The target is the putative ribonuclease YeeF from Eubacteriales.

Target sequence: MIEGLSMALKETVQDESSFTDFTPSFDKELQSDVMSFEDADRPFNYANDTNDVYEENVSRYDTDDNGKTYKENGELLANDTYEINEYRYVTDDKARIISVEGDLHLSNTERKTINEDNVGGEDKRETDDRGHLIADRFNGSNKIENLVPMDANLNRGDFKKNENLLADALSDGREVTLKVEPTYEGDSKRPTSFTVTDSIDGAQKVVVFANERKGV

Starting minibinder sequence: MRILRIYPLEVRPDSFTLVAETEEGEIVKHVVLGPDGSVTVSDTDEAIIIDARQGNQILRKTLRKVRR

Predicted starting complex, target first:
Amino acid sequence: MIEGLSMALKETVQDESSFTDFTPSFDKELQSDVMSFEDADRPFNYANDTNDVYEENVSRYDTDDNGKTYKENGELLANDTYEINEYRYVTDDKARIISVEGDLHLSNTERKTINEDNVGGEDKRETDDRGHLIADRFNGSNKIENLVPMDANLNRGDFKKNENLLADALSDGREVTLKVEPTYEGDSKRPTSFTVTDSIDGAQKVVVFANERKGV
Amino acid sequence: MRILRIYPLEVRPDSFTLVAETEEGEIVKHVVLGPDGSVTVSDTDEAIIIDARQGNQILRKTLRKVRR
Repeated sequence: MIEGLSMALKETVQDESSFTDFTPSFDKELQSDVMSFEDADRPFNYANDTNDVYEENVSRYDTDDNGKTYKENGELLANDTYEINEYRYVTDDKARIISVEGDLHLSNTERKTINEDNVGGEDKRETDDRGHLIADRFNGSNKIENLVPMDANLNRGDFKKNENLLADALSDGREVTLKVEPTYEGDSKRPTSFTVTDSIDGAQKVVVFANERKGV
Repeated sequence: MRILRIYPLEVRPDSFTLVAETEEGEIVKHVVLGPDGSVTVSDTDEAIIIDARQGNQILRKTLRKVRR
């Protein structure tokens, strides 16, 4: 495997010929591990960087629909625009989502479990859901690029009821657009309200949802 | 155990191999990407940069050239 690989590599990587000239010395090998892309974050350097001749640093980036980097090490970028699943997002100077919009469509995939633990950080309340700005049924992302802390009663109540109306319109073959604009106070990562602008066949509606528990 | 040098050994369209040269021998890590993965390498005066892309993710390993 490695020997045949070495020849193909030389033809592929012209400017890095020094890399293809190295052959590992397996008679000096202490350890050899095979790892997946997901597990490759671990650096070799475990102990003391001040004594190392070489230093390894690792970063992960996520790219949007257009191949543009929009997330670094699990964090959104500040003052950015990105497109995920044909929905266009805007972040402010604190890397908080302030707008998402697009033409709605019904999801063709099965529901996905949310596995994002750091939605809203310390500003998330114990009574919040990890709320979708664009619902999963509309192919909204289940990751931090589309999730905010949202009061569970709002998320499962009036916000969802509005989503149901839009989904019914889509099922009737009508053109539906949606824009969601979270509003924040100070440096909080938890929206205080959502301004929701939708249209069905060009008939526009605007609703403001307070991100607070009703009747409490 | 002290690491003396880290360098890429082989770079393929869907995998790459890193070697850590230690005072006692070599430690080898093979990273395998999925079928749509790609790897690019950039060698500068200060660092070797390996960008491994799989789907909508990029793993960047920077091997800084440090002197003692």

Every structure and binding outcome described here comes from computation, not from experiment.

## Trial 1

The binder's Arg5, on strand 1, grazes the target's Phe22 and Tyr54. Its Val28, on strand 3, rests against target Glu29 and Ser32 and shares backbone hydrogen bonds with Gln31 and Asp33. What does R5E/V28L do?

Prediction: Predicted affinity falls, and the starting design remains the current lead. The binder docks differently, with Glu5 near the like-charged target Glu56 and Leu28 lacking a steady partner. The loss cannot be assigned to either edit alone.

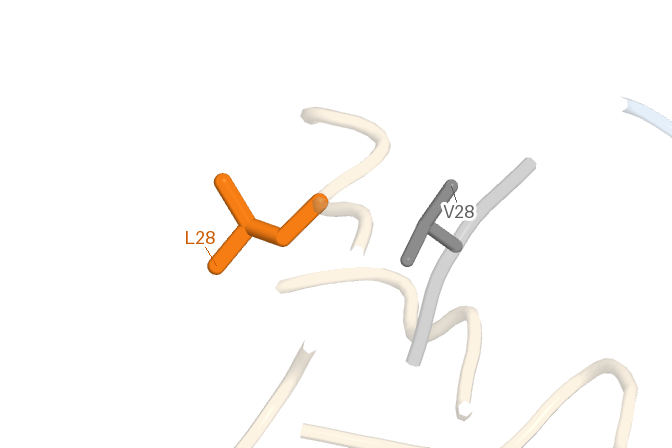
V28L up close, in the scheme used throughout: old side chain gray, new one orange and any target residues blue. Dashes in these pictures mark polar contacts in a single prediction; a bond that most other predictions lack is treated as absent in the text.

## Trial 2

Binder Glu26, on strand 3, pairs its backbone with target Lys28 and Leu30. The binder's loop residue Asn56 pairs with target Thr63, and its Ile58, on strand 6, pairs with and leans on target Tyr61. How does E26T/N56A/I58A fare?

Prediction: Predicted affinity falls sharply. The variant cannot be placed reliably on the target, so its contacts are unknown. All three new residues can still make backbone bonds, which suggests that lost packing or an altered local shape is responsible.

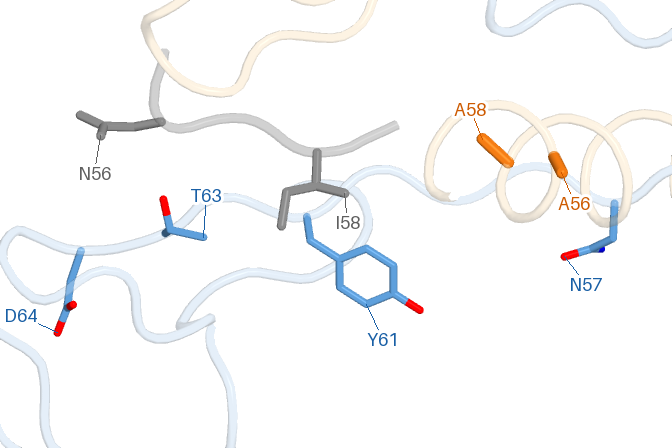
N56A and I58A beside target Asn57, Tyr61, Thr63 and Asp64.

## Trial 3

On strand 3, binder Lys29 lies against target Met35 and Phe44 and hydrogen-bonds to the backbone of Arg42 and Pro43. In the following loop, binder Leu33 touches target Phe37. What follows from K29V/L33R?

Prediction: There is a large fall in predicted affinity, and no dependable binding arrangement emerges. Valine lacks lysine's reach and hydrogen-bonding tip, while arginine brings charge to a hydrophobic contact. Either change could be costly.

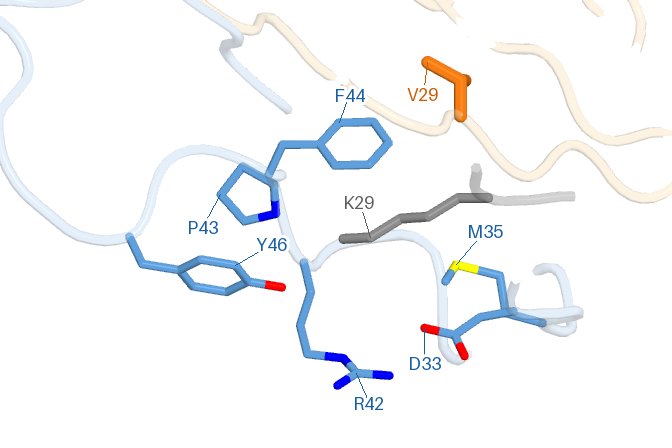
K29V among target residues including Met35, Arg42, Pro43 and Phe44.

## Trial 4

The binder's small Ala20, on strand 2, sits against target Phe44. Does enlarging it with A20L matter?

Prediction: Predicted affinity is about unchanged, and the edit is not kept. Leu20 meets the same ring. Binder Lys61 adds packing with target Phe44 and Glu56, while binder Lys29 trades its bond to target Pro43 for a salt bridge with Asp33. The site seems to have room for more bulk without rewarding it.

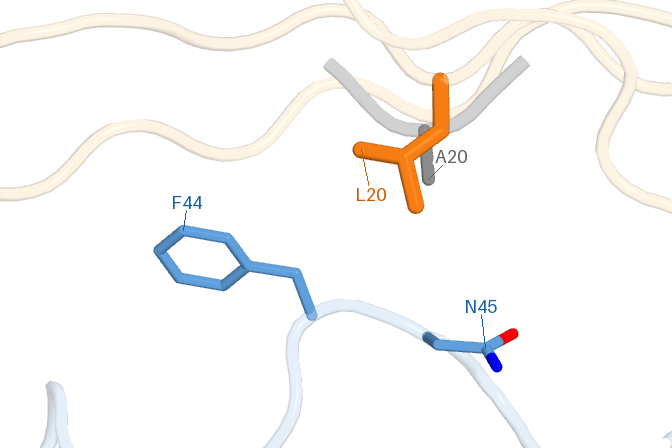
A20L next to target Phe44 and Asn45.

## Trial 5

On strand 6, binder Ile58 pairs with and packs against target Tyr61. Binder Lys61 forms a salt bridge with target Glu56, bonds to the backbone of Ala40 and touches Val58. What is the effect of I58N/K61E?

Prediction: Predicted affinity falls steeply, leaving no trustworthy model of the complex. Glu61 would plausibly be repelled by target Glu56, and Asn58 gives up a hydrophobic, strand-favoring side chain, but their effects cannot be separated.

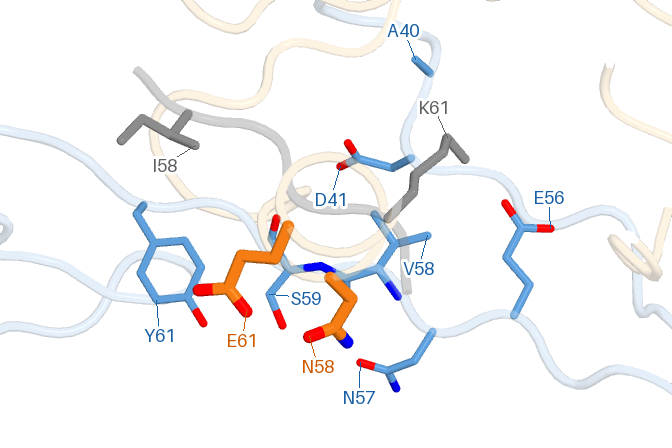
I58N and K61E with target residues including Ala40, Glu56, Val58 and Tyr61.

## Trial 6

Binder Glu26 holds target Lys28 and Leu30 through its backbone, while binder Lys61 contacts target Ala40, Glu56 and Val58. What happens with E26R/K61F?

Prediction: Predicted affinity rises, and this variant becomes the current lead. In a shifted pose, Arg26 keeps the backbone pairing and Phe61 packs against target Ala40 and Val58. Binder Lys29 takes over the salt bridge to target Glu56. The ring probably suits this small nonpolar patch, although the charge reversal at binder position 26 may also contribute.

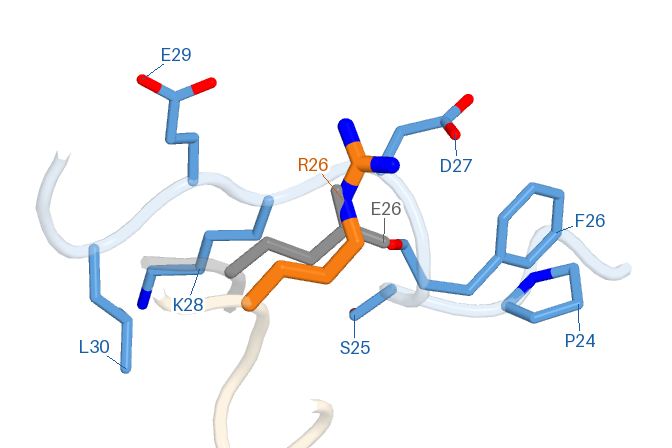
E26R alongside the target segment from Pro24 to Leu30.

## Trial 7

Binder Val28 touches target Glu29 and Ser32 and pairs with the backbone of Gln31 and Asp33. How does adding a charge through V28E turn out?

Prediction: Predicted affinity holds roughly level, so valine stays. Glu28 preserves the pairing and the contact with target Ser32, though it lies near the negative Glu29. Binder His30 gains packing with target Asp33. The backbone may matter more here than the side chain.

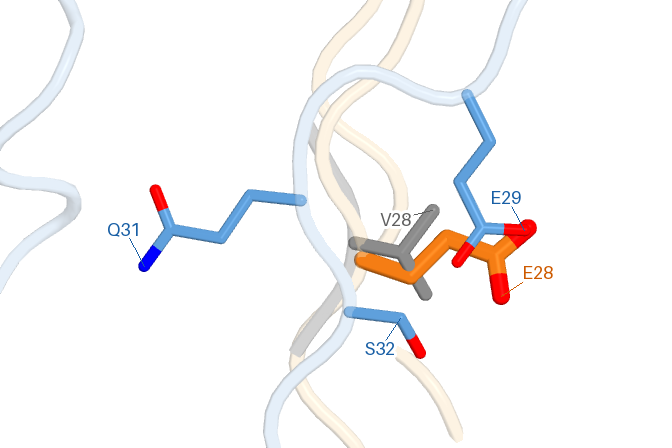
V28E near target Glu29, Gln31 and Ser32.

## Trial 8

In the current lead, Arg5 on strand 1 rests against target Tyr54. What does R5E do by itself?

Prediction: Predicted affinity rises, and the edit joins the current lead. Glu5 still lies against target Tyr54, and binder Arg2 gains a contact with target Asp52. These small differences do not clearly explain the gain. The same edit is part of the losing pair in trial 1, so a result for combined edits on one design need not carry over to another.

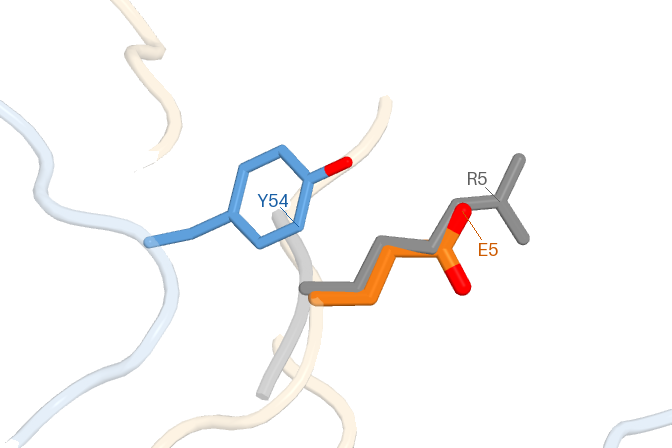
R5E beside target Tyr54.

## Trial 9

Binder Lys29 now packs against target Met35 and Phe44, bonds to the backbone of Arg42 and forms a salt bridge with Glu56. Does K29R, which keeps the charge, make a difference?

Prediction: Predicted affinity hardly moves, and the current lead keeps lysine. Arg29 retains the packing and bonds to the backbones of target Arg42 and Pro43, but lacks the salt bridge. Elsewhere, binder Ile3 gains target Phe44, while binder Glu5 and Lys65 lose target Tyr54. Gains and losses appear to cancel.

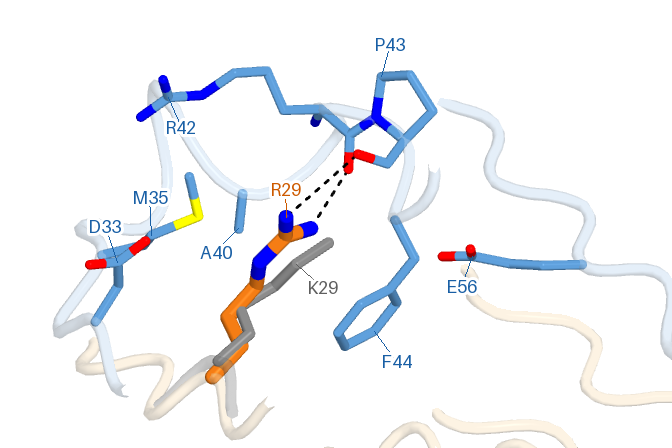
K29R amid target residues including Met35, Arg42, Pro43, Phe44 and Glu56.

## Trial 10

Binder Leu9, on strand 1, touches target Thr12. What comes of L9M, which exchanges one hydrophobic side chain for another?

Prediction: Predicted affinity falls. The pose shifts, Met9 finds no lasting partner, and the binder's first three residues lose contacts with target Tyr46 and Asp52, although binder Ile3 picks up Tyr46. Branched leucine may position this end of the binder better than flexible methionine does.

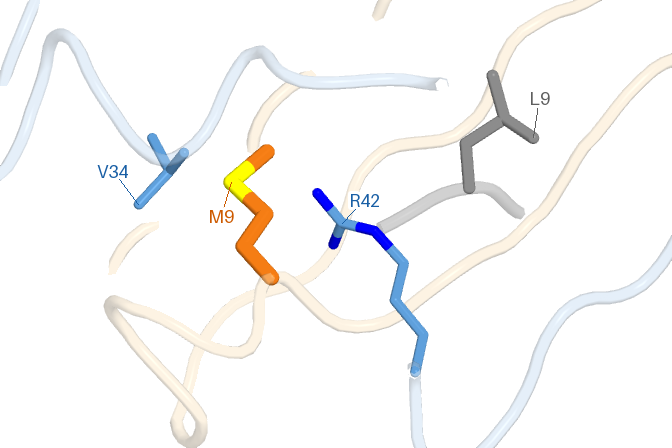
L9M with target Val34 and Arg42.

## Trial 11

Binder Arg26 pairs with target Lys28 and Leu30 and touches Glu29. On strand 6, binder Leu59 nestles among target Phe37, Ala40, Asp41, Val58 and Arg60. How do the aromatic replacements R26Y/L59F perform?

Prediction: Predicted affinity stays about the same, and neither edit is carried forward. Tyr26 keeps the old contacts and adds packing against target Lys28, while Phe59 meets the same neighbors as leucine. Both sites seem to accept a ring, though opposing effects could be hidden within the pair.

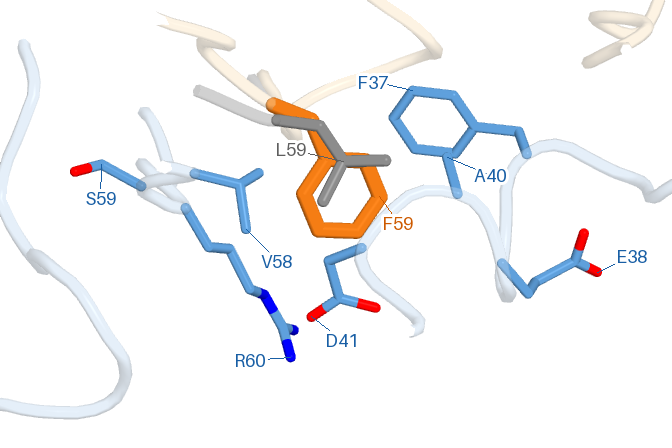
L59F surrounded by target residues including Phe37, Ala40, Asp41, Val58 and Arg60.

## Trial 12

Binder Leu9 still rests against target Thr12. What happens when L9H puts a polar ring there?

Prediction: Predicted affinity falls a long way. In a shifted pose, His9 only brushes target Asp39, and binder Met1 and Arg2 lose packing with target Leu30, Tyr46 and Asn51. New contacts with target Tyr54 and Glu55 do not compensate. Together with L9M, this suggests that both the shape and the nonpolar character of leucine matter.

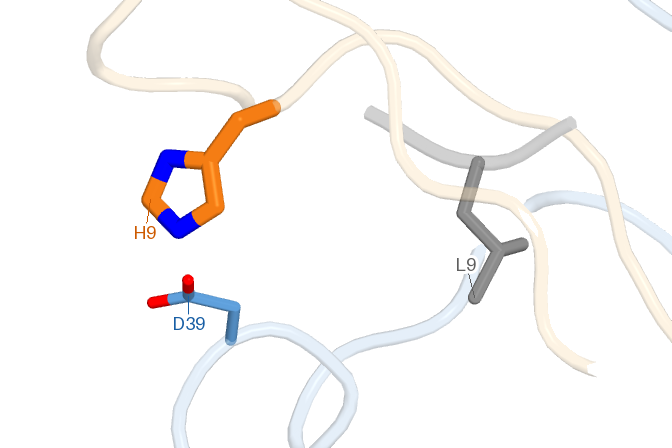
L9H near target Asp39.

## Trial 13

On strand 3, binder Val28 packs against target Glu29 and Ser32, and binder Lys29 contacts target Met35, Arg42, Phe44 and Glu56. On strand 6, binder Thr62 pairs with the backbone of target Asn57. What does V28L/K29R/T62N bring?

Prediction: Predicted affinity rises, and all three edits enter the current lead. Leu28 keeps valine's contacts. Arg29 gives up the salt bridge but packs against target Met35, Arg42 and Phe44 and bonds to the backbones of Ala40 and Arg42. Asn62 adds packing to its pairing with target Asn57. A closer fit on both strands may be the reason. K29R alone is neutral in trial 9, so the gain apparently needs at least one of the other edits.

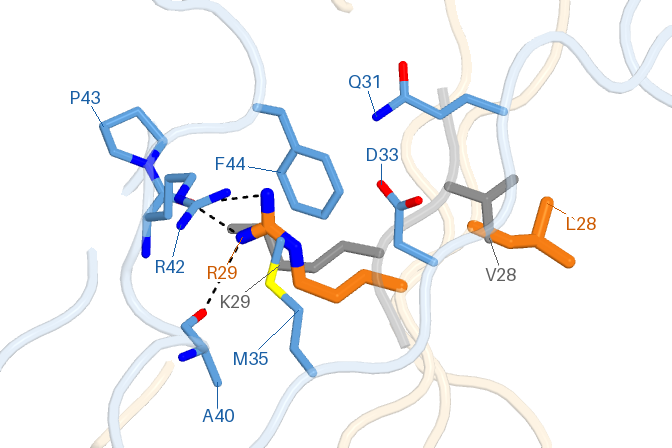
V28L and K29R with target residues including Gln31, Asp33, Met35, Ala40, Arg42 and Phe44.

## Trial 14

The binder's loop residues Arg2 and Leu33 touch target Val53 and Phe37, respectively. Its Arg26 leans on target Phe26 and pairs with Lys28 and Leu30. Where does R2H/R26A/L33S take the design?

Prediction: Predicted affinity falls heavily, and the binder adopts a different pose. His2 merely skims target Asn48, Asp49 and Thr50, while Ala26 and Ser33 have no stable contacts. Removing packing at several separate sites probably loosens the arrangement, with no single edit identifiable as the cause.

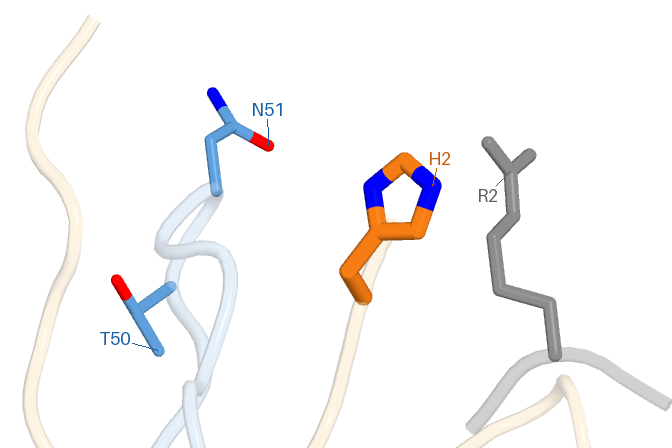
R2H beside target Thr50 and Asn51.

## Trial 15

At the binder's N-terminus, Met1 touches target Leu30 and bonds through its backbone to Asn45. Binder Glu5 grazes target Tyr54. On strand 6, binder Gln57 packs against target Phe37, Arg60 and Asp62, hydrogen-bonding to the last two. What results from M1N/E5F/Q57K?

Prediction: Predicted affinity falls as the pose shifts. Asn1 and Phe5 make only glancing contacts, and binder Arg26 loses its backbone pairing. Lys57 forms a salt bridge with target Asp62 but also approaches the positive Lys143. The new charge pair probably cannot repay the lost packing and hydrogen bonds.

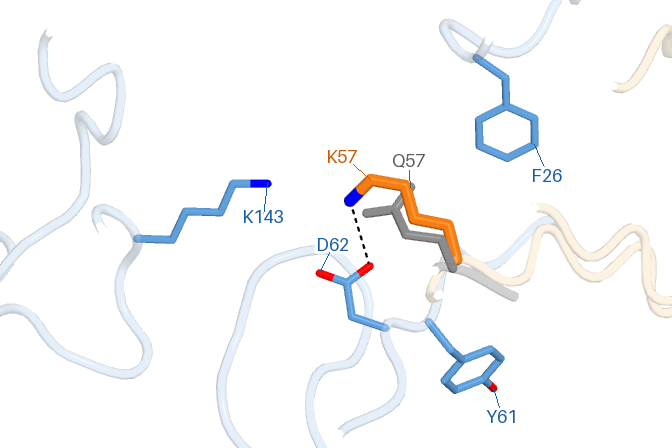
Q57K with target Phe26, Tyr61, Asp62 and Lys143.

## Trial 16

Binder Glu24, in a loop, lightly touches target Lys28 and Leu30. Binder Val32, on strand 3, pairs with the backbone of target Met35. What is the outcome of E24D/V32I?

Prediction: The fall in predicted affinity is large. The binder docks another way, with Asp24 making no steady contact and Ile32 just reaching target Phe22. Extra bulk at binder position 32 might disturb strand pairing, but the contacts do not explain why such conservative edits cost so much.

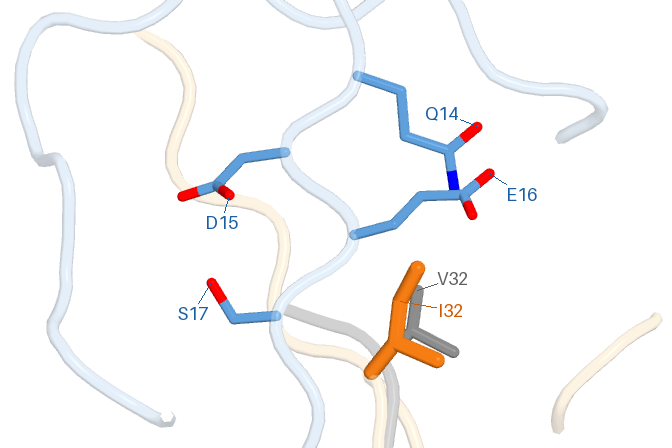
V32I with target Gln14, Asp15, Glu16 and Ser17.

## Trial 17

In the binder's opening loop, Ile3 packs against target Phe44, Asn45 and Tyr54. Binder Glu5 brushes that tyrosine, and binder Arg26 contacts target Phe26, Lys28 and Leu30. How does I3L/E5F/R26F compare?

Prediction: Predicted affinity falls. Leu3 and Phe5 scarcely meet the target, and binder Ile6 loses packing with target Tyr54 and Glu56. The binder's new Phe26 touches target Ile2 and pairs with Glu29 and Gln31, one residue along from before. This slip and the looser N-terminal packing may both contribute.

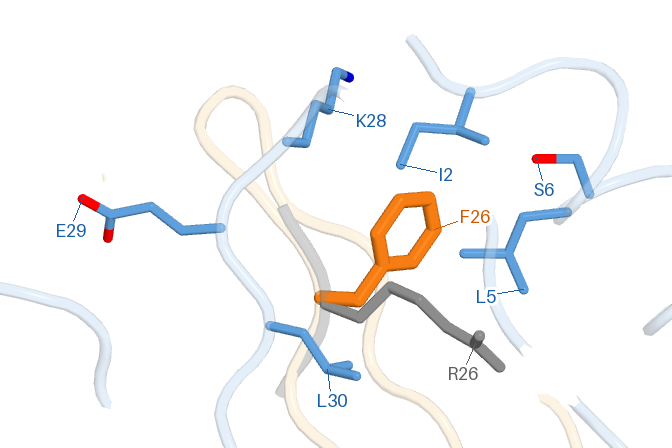
R26F near target residues including Ile2, Lys28, Glu29 and Leu30.

## Trial 18

Binder Phe61 covers target Ala40 and Val58, while the binder's C-terminal Arg68 makes faint contact with target Phe19. What does F61S/R68M do?

Prediction: Predicted affinity falls, so the current lead stands. Ser61 hydrogen-bonds to target Glu56, Met68 grazes target Val53, and binder Arg26 loses its pairing as the pose shifts. Loss of the ring's packing is the likelier cause, since binder position 68 has little contact either way, but neither edit is tested alone.

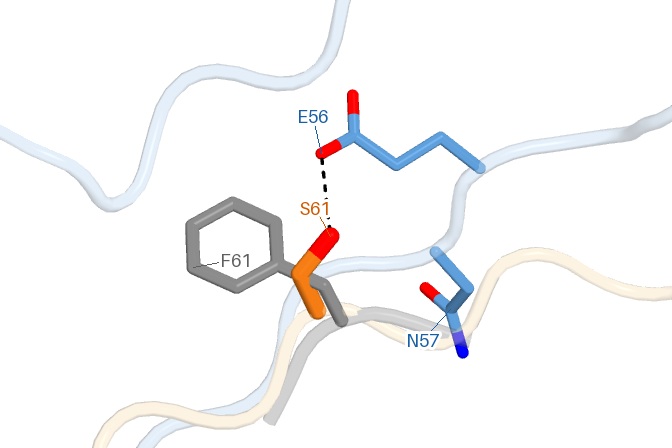
F61S beside target Glu56 and Asn57.

## What this target wants

The best design is that of trial 13, which carries R5E/E26R/V28L/K29R/K61F/T62N. Its predicted affinity is far above that of the start, and its interface is modelled with confidence.

Final sequence: MRILEIYPLEVRPDSFTLVAETEEGRILRHVVLGPDGSVTVSDTDEAIIIDARQGNQILRFNLRKVRR

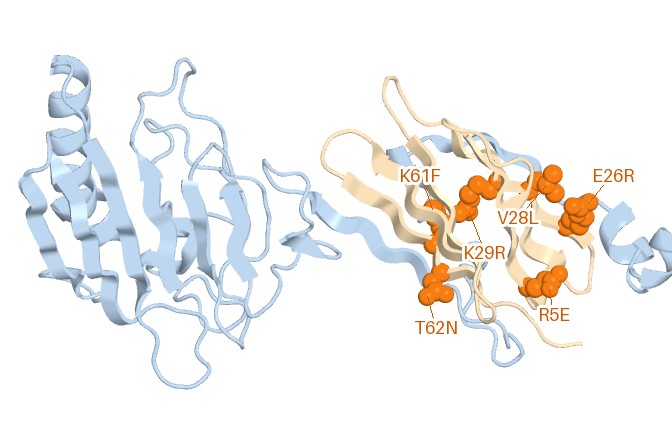
The whole final complex, with the target pale blue, the binder pale orange and side chains that differ from the start as orange spheres.

The predictions favor a binder that pairs backbones with two stretches of the target: strand 3 along target Lys28 to Met35, and strand 6 with its preceding loop along target Asn57 to Thr63. Packing around target aromatics supports this frame. Binder Ile3, Ile6, Leu18, Ala20 and Ile27 gather at target Phe44, while binder Leu33, Ala52, Gln54, Gln57 and Leu59 meet target Phe37.

On the binder, they favor a long, positive side chain at 29 that can both pack and bond to the target backbone, and phenylalanine at 61 against target Ala40 and Val58, though the evidence at 61 comes from combined edits. Leucine is preferred at 9 and glutamate at 5, for reasons the contacts leave unclear. Arg26 and Asn62 belong to favorable combinations, and positions 20, 28 and 59 tolerate some variety.

The predictions disfavor methionine or histidine at 9, and combinations that put valine at 29 or strip hydrophobic packing from 33, 58 or 61. A new salt bridge or hydrogen bond appears a poor trade when packing and backbone pairing are lost with it.